Scientist: The target is the DRBM domain of ribonuclease 3 from Carboxydothermus hydrogenoformans: DEKTTLQELLQKEKNNVLRYEILLEEGPPHQKIFTAGVIINDKLIATGRGKSKKEAEQEAAKKALELLKN

The starting binder is this nanobody: EVQLVESGGGLVQAGGSLRLSCAASGFTVSIYIMYWYRQAPGKEREWVAAITSDGRAYYADSVKGRFTISRDNSKNTVYLQMNSLKPEDTAVYYCNVAIFTGGGDLVDYWGQGTQVTVSS

The two are predicted to dock like this:
């Protein structure tokens, strides 16, 4: 999955510290949309949205991986 | 070559407004998260605002409600509208982006900064 892939790629650099943070929850309780952020070295690098916190974090990781490939 | 060039700083009385610009080259602003930071004399550089690739804006508590970050993708430029300025907003303001380079390193790029001075 994208979170695991991002972790493995960043572990090649000792100064990269990866964490995730839920930035926003929107919508009614049964239809919430979550926005998650990928934070590397205390800087927000990418965001993702999903119907669960895990889905949002996976989408954020996918976006970060796309930036790595560029 | 990645370059960021800030402009629009100056001297302004408390309660006034300024609009900063950050002209970017060497990359496309719309696919990265773009930042404003500031550094007052004798203090560490601090984050002020960010705009994400999908256009969402985030702010430090000290500026929320007074500052607005935006961007114009056709001009590859990011803006910081600063309203209700206070003397404590006096600082050099920097535009910033972090970009992955070869080998997976995340590198910060900074502009030269633009001075904002707010007199009481």

Where does it sit?

Colleague: Every structure and binding outcome here is a model's prediction, with no measurement behind it. Residues are numbered sequentially along each chain, without an antibody scheme.

Binder I33 lies against target strand residues L44, I45 and A46, while binder Y35, Y37, N96 and D108 surround target K43. In CDR3, F100 rests on target helix residues L67 and L68, and L106 on target I40 and I45. CDR2 reaches target L23 and E26.

Scientist: Is binding gained or reduced with G103E?

Colleague: Neither; predicted binding is unchanged. This CDR3 glycine grazes target E13, and glutamate only grazes target K12 and E13. Binder F100 adds contact with target I45, but the starting design remains the parent sequence, the one each step builds on.

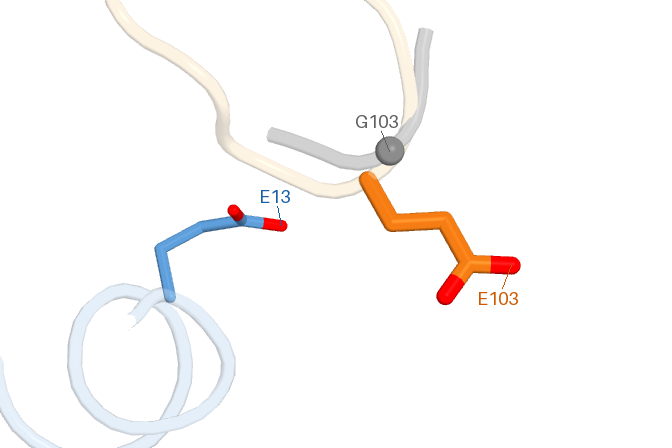
G103E beside target E13, with the old side chain gray, the new one orange and target residues blue. Throughout, dashed lines are the polar contacts of just the one model drawn; the description keeps to bonds found in a majority of the models.

Scientist: Assess whether D54L damages binding.

Colleague: It does; predicted binding suffers. The CDR2 aspartate only brushes target T47, and the leucine variant cannot be placed reliably, so contacts don't explain the loss.

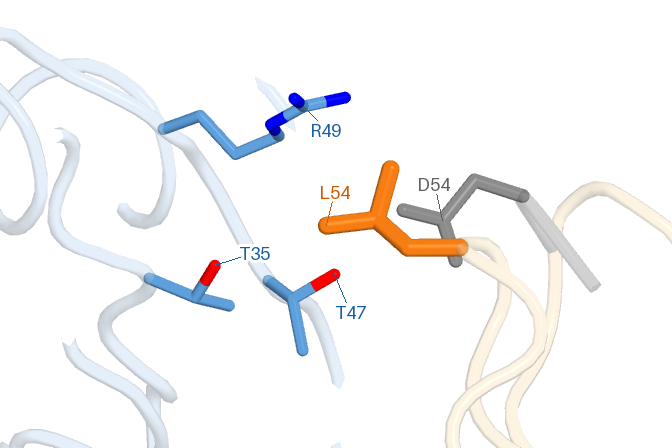
D54L with target T35, T47 and R49.

Scientist: Would I31T with D105S be a gain or a loss?

Colleague: Neither one, as modelled. In CDR1, I31 skims target L67 and N70, and threonine skims only L67. In CDR3, serine removes a negative charge near target E13 but finds no stable partner. Binder F100 adds target I40 and I45, without evident benefit.

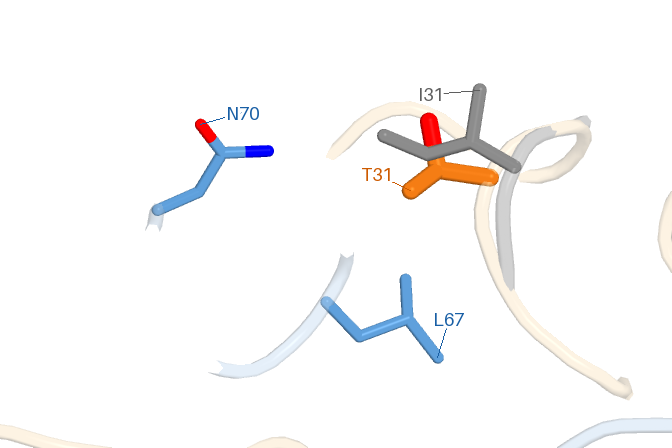
I31T with target L67 and N70.

Scientist: Hypothetically, would A98Q, G104V and L106V together make binding worse or better?

Colleague: Worse, by prediction. In the parent's CDR3, A98 and G104 touch the target lightly, while L106 lies against target I40 and I45. The variant has no dependable pose. Crowding or lost leucine packing could be responsible, but this step cannot separate them.

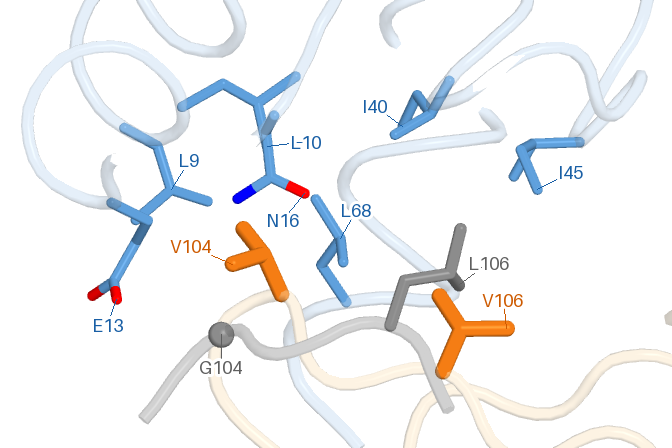
G104V and L106V with target residues including L10, N16, I40 and I45.

Scientist: Is binding lost with S53T, D54G and D105S?

Colleague: No, it's predicted to be preserved. Binder position 53 has no stable contact either way, and G54 gives up only a faint touch on target T47. Binder S105 now hydrogen-bonds to target E13, and F100 reaches target I40, yet the parent sequence stays.

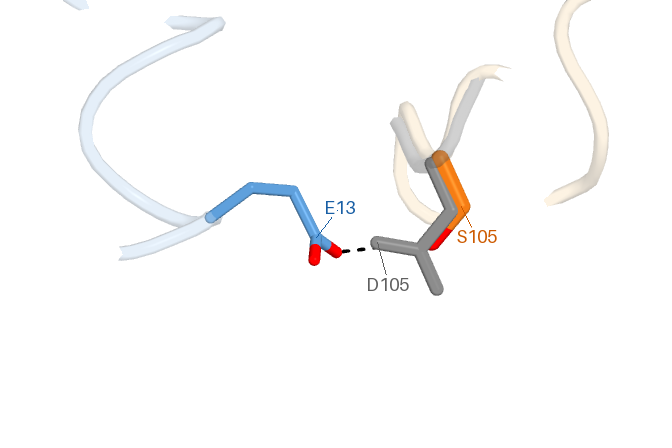
D105S with target E13.

Scientist: Is the variant with I33M and F100V a stronger or weaker binder than the parent sequence?

Colleague: Weaker, as computed. Binder I33 covers target L44 through A46, and F100 covers target L67 and L68. With both changed, no reliable complex emerges. These hydrophobic contacts may depend on shape, though either mutation could account for the loss.

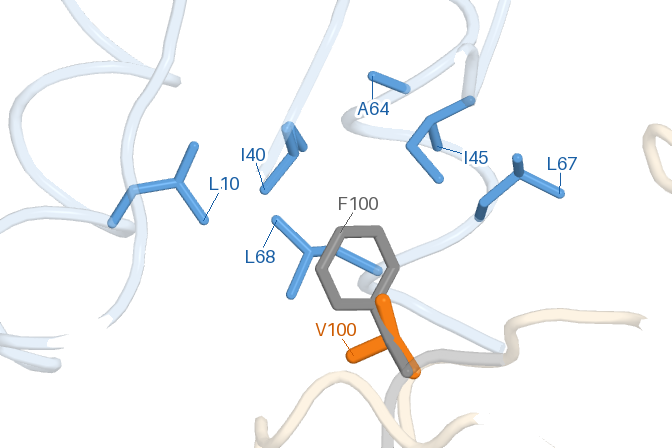
F100V laid onto the parent's pose, with target residues including I45, L67 and L68.

Scientist: Is binding gained or reduced with Y35F, F100A and D105A?

Colleague: Reduced, the model predicts. In the parent, CDR1's Y35 lies against target K43 and hydrogen-bonds to the target L44 backbone. The variant's placement is uncertain. Removing the F100 ring from the target helix is a plausible cause, but it isn't isolated.

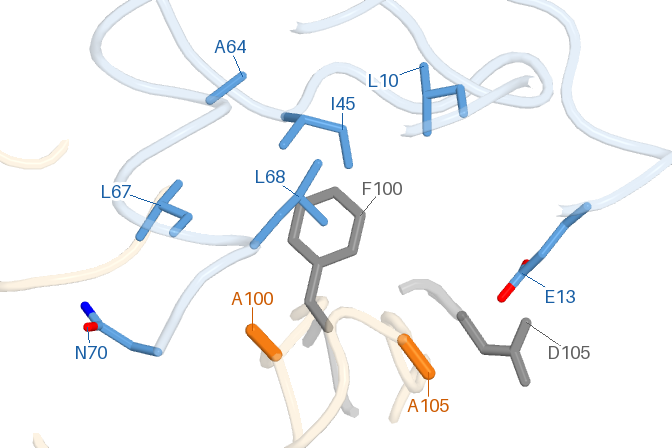
F100A and D105A with target residues including E13, L67 and L68.

Scientist: Assess whether A98G with D105P damages binding.

Colleague: It doesn't; predicted binding is stable. Binder A98 grazes target K43 and I45, and glycine only K43. Proline removes the like charge near target E13 while hardly touching it. Binder F100 gains target I40, binder Y58 loses target L23, and neither mutation is kept.

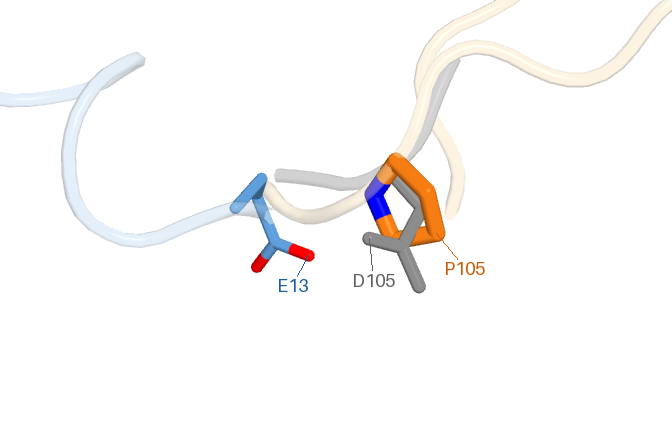
D105P with target E13.

Scientist: Would R56T with F100Y be a gain or a loss?

Colleague: A predicted loss. Threonine cannot keep the salt bridge from CDR2's R56 to target E26, and tyrosine adds a hydroxyl to a ring facing target leucines. Either could hurt, and there is no trustworthy pose to decide between them.

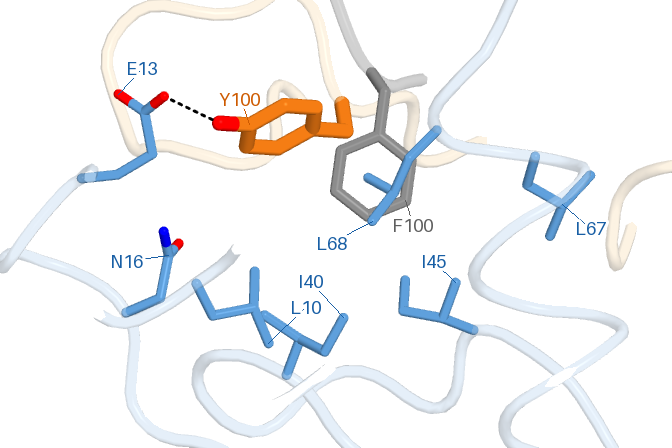
F100Y with target residues including L10, L67 and L68.

Scientist: Would D105N alone make binding worse or better?

Colleague: Better, by prediction, and it enters the parent sequence. Asparagine removes the negative charge near target E13 without making a stable contact itself. The binder's G104 backbone gains a hydrogen bond to target N16, and F100 gains target I40, though Y58 loses target L23.

Relieved repulsion may help, but serine and proline also removed the charge, alongside other mutations, with no gain. Perhaps asparagine also suits the loop's shape.

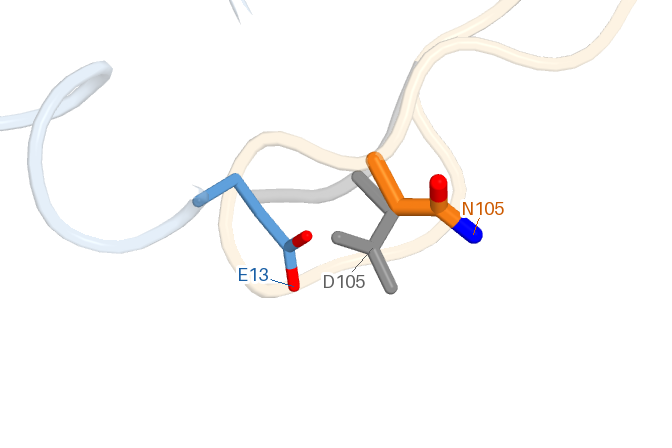
D105N with target E13.

Scientist: Is binding lost with Y35F and G104A?

Colleague: No, a large gain is predicted, and both carry forward. Binder F35 gives up tyrosine's hydrogen bond but packs against target L44 as well as K43. Binder A104 keeps the backbone bond to target N16, adds one to target E13 and meets target L10.

Better nonpolar packing at either position could explain it. The result also suggests that Y35F was not what sank the earlier triple mutant.

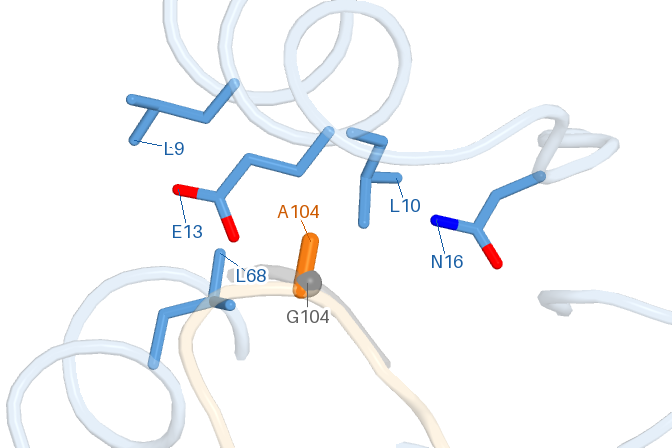
G104A with target L9, L10, E13, N16 and L68.

Scientist: Is the L106S variant stronger or weaker than the parent sequence?

Colleague: Far weaker, as modelled. Leucine covers target I40 and I45, and with serine the binder has no convincing placement. A small polar side chain presumably cannot cover these two isoleucines, which also fits the loss in the step containing L106V.

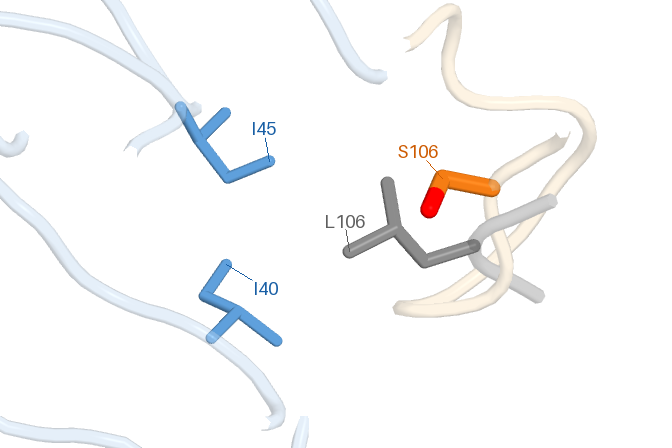
L106S with target I40 and I45.

Scientist: Is binding gained or reduced with Y58W, A98G and D108E?

Colleague: Gained, in the prediction, so all three join the parent sequence. In CDR2, Y58 only skims target T35, whereas the broader tryptophan spreads over target L23, L24 and T35. In CDR3, the longer E108 keeps the salt bridge to target K43 and also packs against it. Binder G98 trades alanine's packing on that lysine for light contact. The added surface at 58 and 108 may be the reason, but no mutation is tested alone.

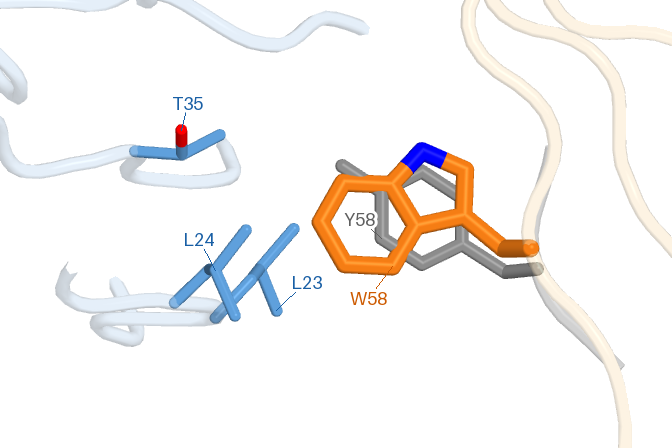
Y58W with target L23, L24 and T35.

Scientist: Assess whether F35I damages binding.

Colleague: It does; predicted binding suffers badly. Phenylalanine lies against target K43 and L44, while isoleucine scarcely reaches K43. Binder Y37 loses its hydrogen bond to that lysine, and W58 loses target T35, which binder R56 now bonds to. The flat ring's reach seems to matter beyond hydrophobicity alone.

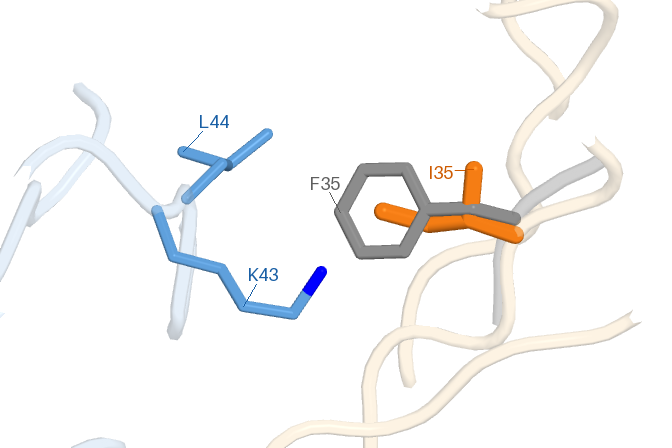
F35I with target K43 and L44.

Scientist: Would D54Y be a gain or a loss?

Colleague: A large loss, as computed. The aspartate has no stable contact, whereas tyrosine leans on target R49. Binder R56 is no longer close to that arginine, and W58 loses target T35. Since leucine also hurt and glycine was tolerated in combination, bulk here may disturb how CDR2 sits.

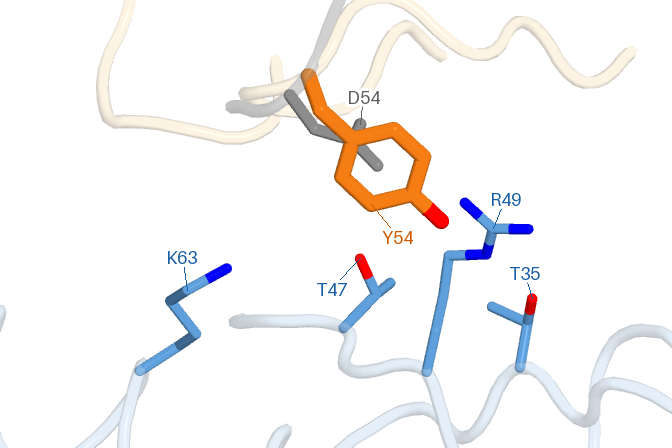
D54Y with target T35, T47, R49 and K63.

Scientist: Hypothetically, would A104W make binding worse or better?

Colleague: Worse, by prediction. Tryptophan keeps the backbone bond to target N16 but exchanges target L10 for L9, K12 and L68. Binder F100 loses target I45 and L67, although L106 gains target K43. The large ring probably wins its contacts at F100's expense.

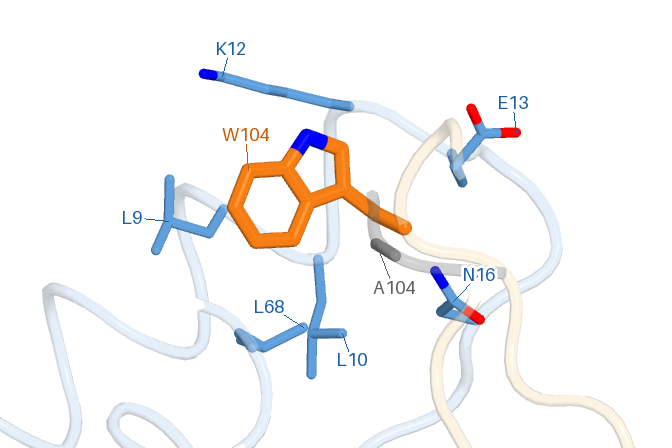
A104W with target residues including L9, L10, K12 and L68.

Scientist: Is binding lost with R56Y and L106M?

Colleague: Yes, predicted binding declines sharply. Binder Y56 rests on target R49, ending a like-charge pairing but sacrificing the salt bridge to target E26. Binder M106 keeps target I45 and swaps I40 for K43. A new salt bridge from binder D54 to target K63 doesn't compensate, and either mutation could be responsible.

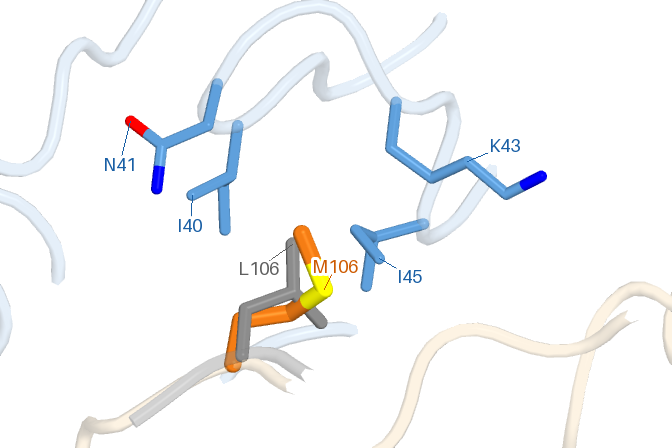
L106M with target I40, N41, K43 and I45.

Scientist: Is the E108K variant stronger or weaker than the parent sequence?

Colleague: Far weaker, the model predicts. Glutamate packs against target K43 and pairs with its charge, while the lysine variant finds no reliable pose. Replacing attraction with repulsion is the likely cause.

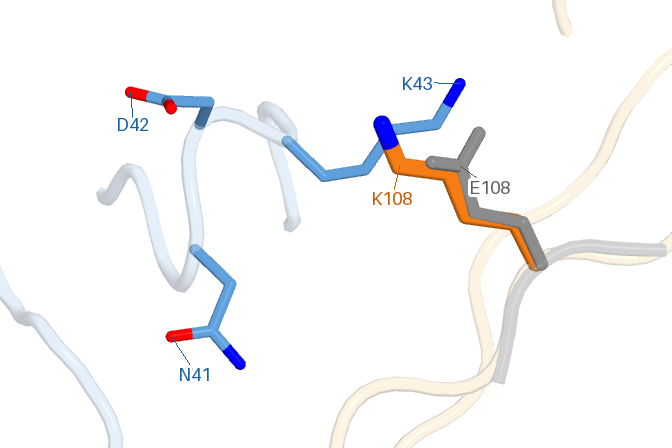
E108K laid onto the parent's pose, with target N41, D42 and K43.

Scientist: Which design is best overall?

Colleague: The one carrying Y35F, Y58W, A98G, G104A, D105N and D108E, which is predicted to bind far better than the start: EVQLVESGGGLVQAGGSLRLSCAASGFTVSIYIMFWYRQAPGKEREWVAAITSDGRAWYADSVKGRFTISRDNSKNTVYLQMNSLKPEDTAVYYCNVGIFTGGANLVEYWGQGTQVTVSS

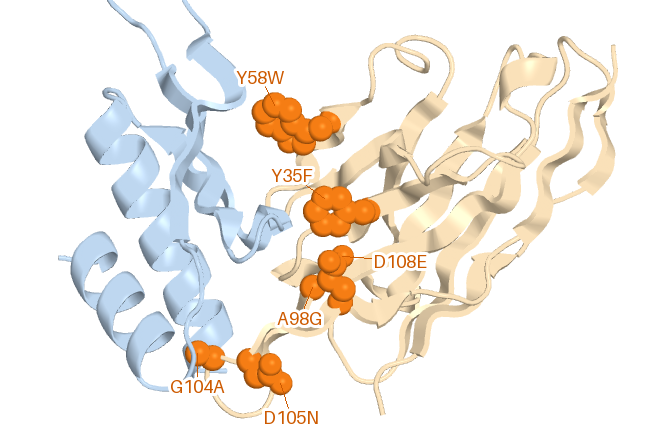
The final complex, with the target pale blue, the binder pale orange and side chains that differ from the start as orange spheres.

Scientist: What does this target want from a binder?

Colleague: The predictions favor surrounding target K43 with an aromatic ring at binder position 35, an acid at 108, and hydrogen bonds from Y37 and N96. They also favor well-fitted hydrophobic cover: binder I33 on the target strand, L106 on target I40 and I45, and F100 spanning those isoleucines and target L10, L67 and L68.

Around that core, they favor a small alanine at binder 104 and a neutral asparagine at 105, which hydrogen-bonds to target K14 in the final design. In CDR2, the favored design lays W58 across target L23, L24 and T35 and pairs R56 with target E26. The evidence for binder positions 33, 56, 58 and 100 comes only from combined mutations.

On the binder, the predictions argue against bulk at 54 or 104, isoleucine in place of the ring at 35, a small polar residue at 106 and a positive charge at 108.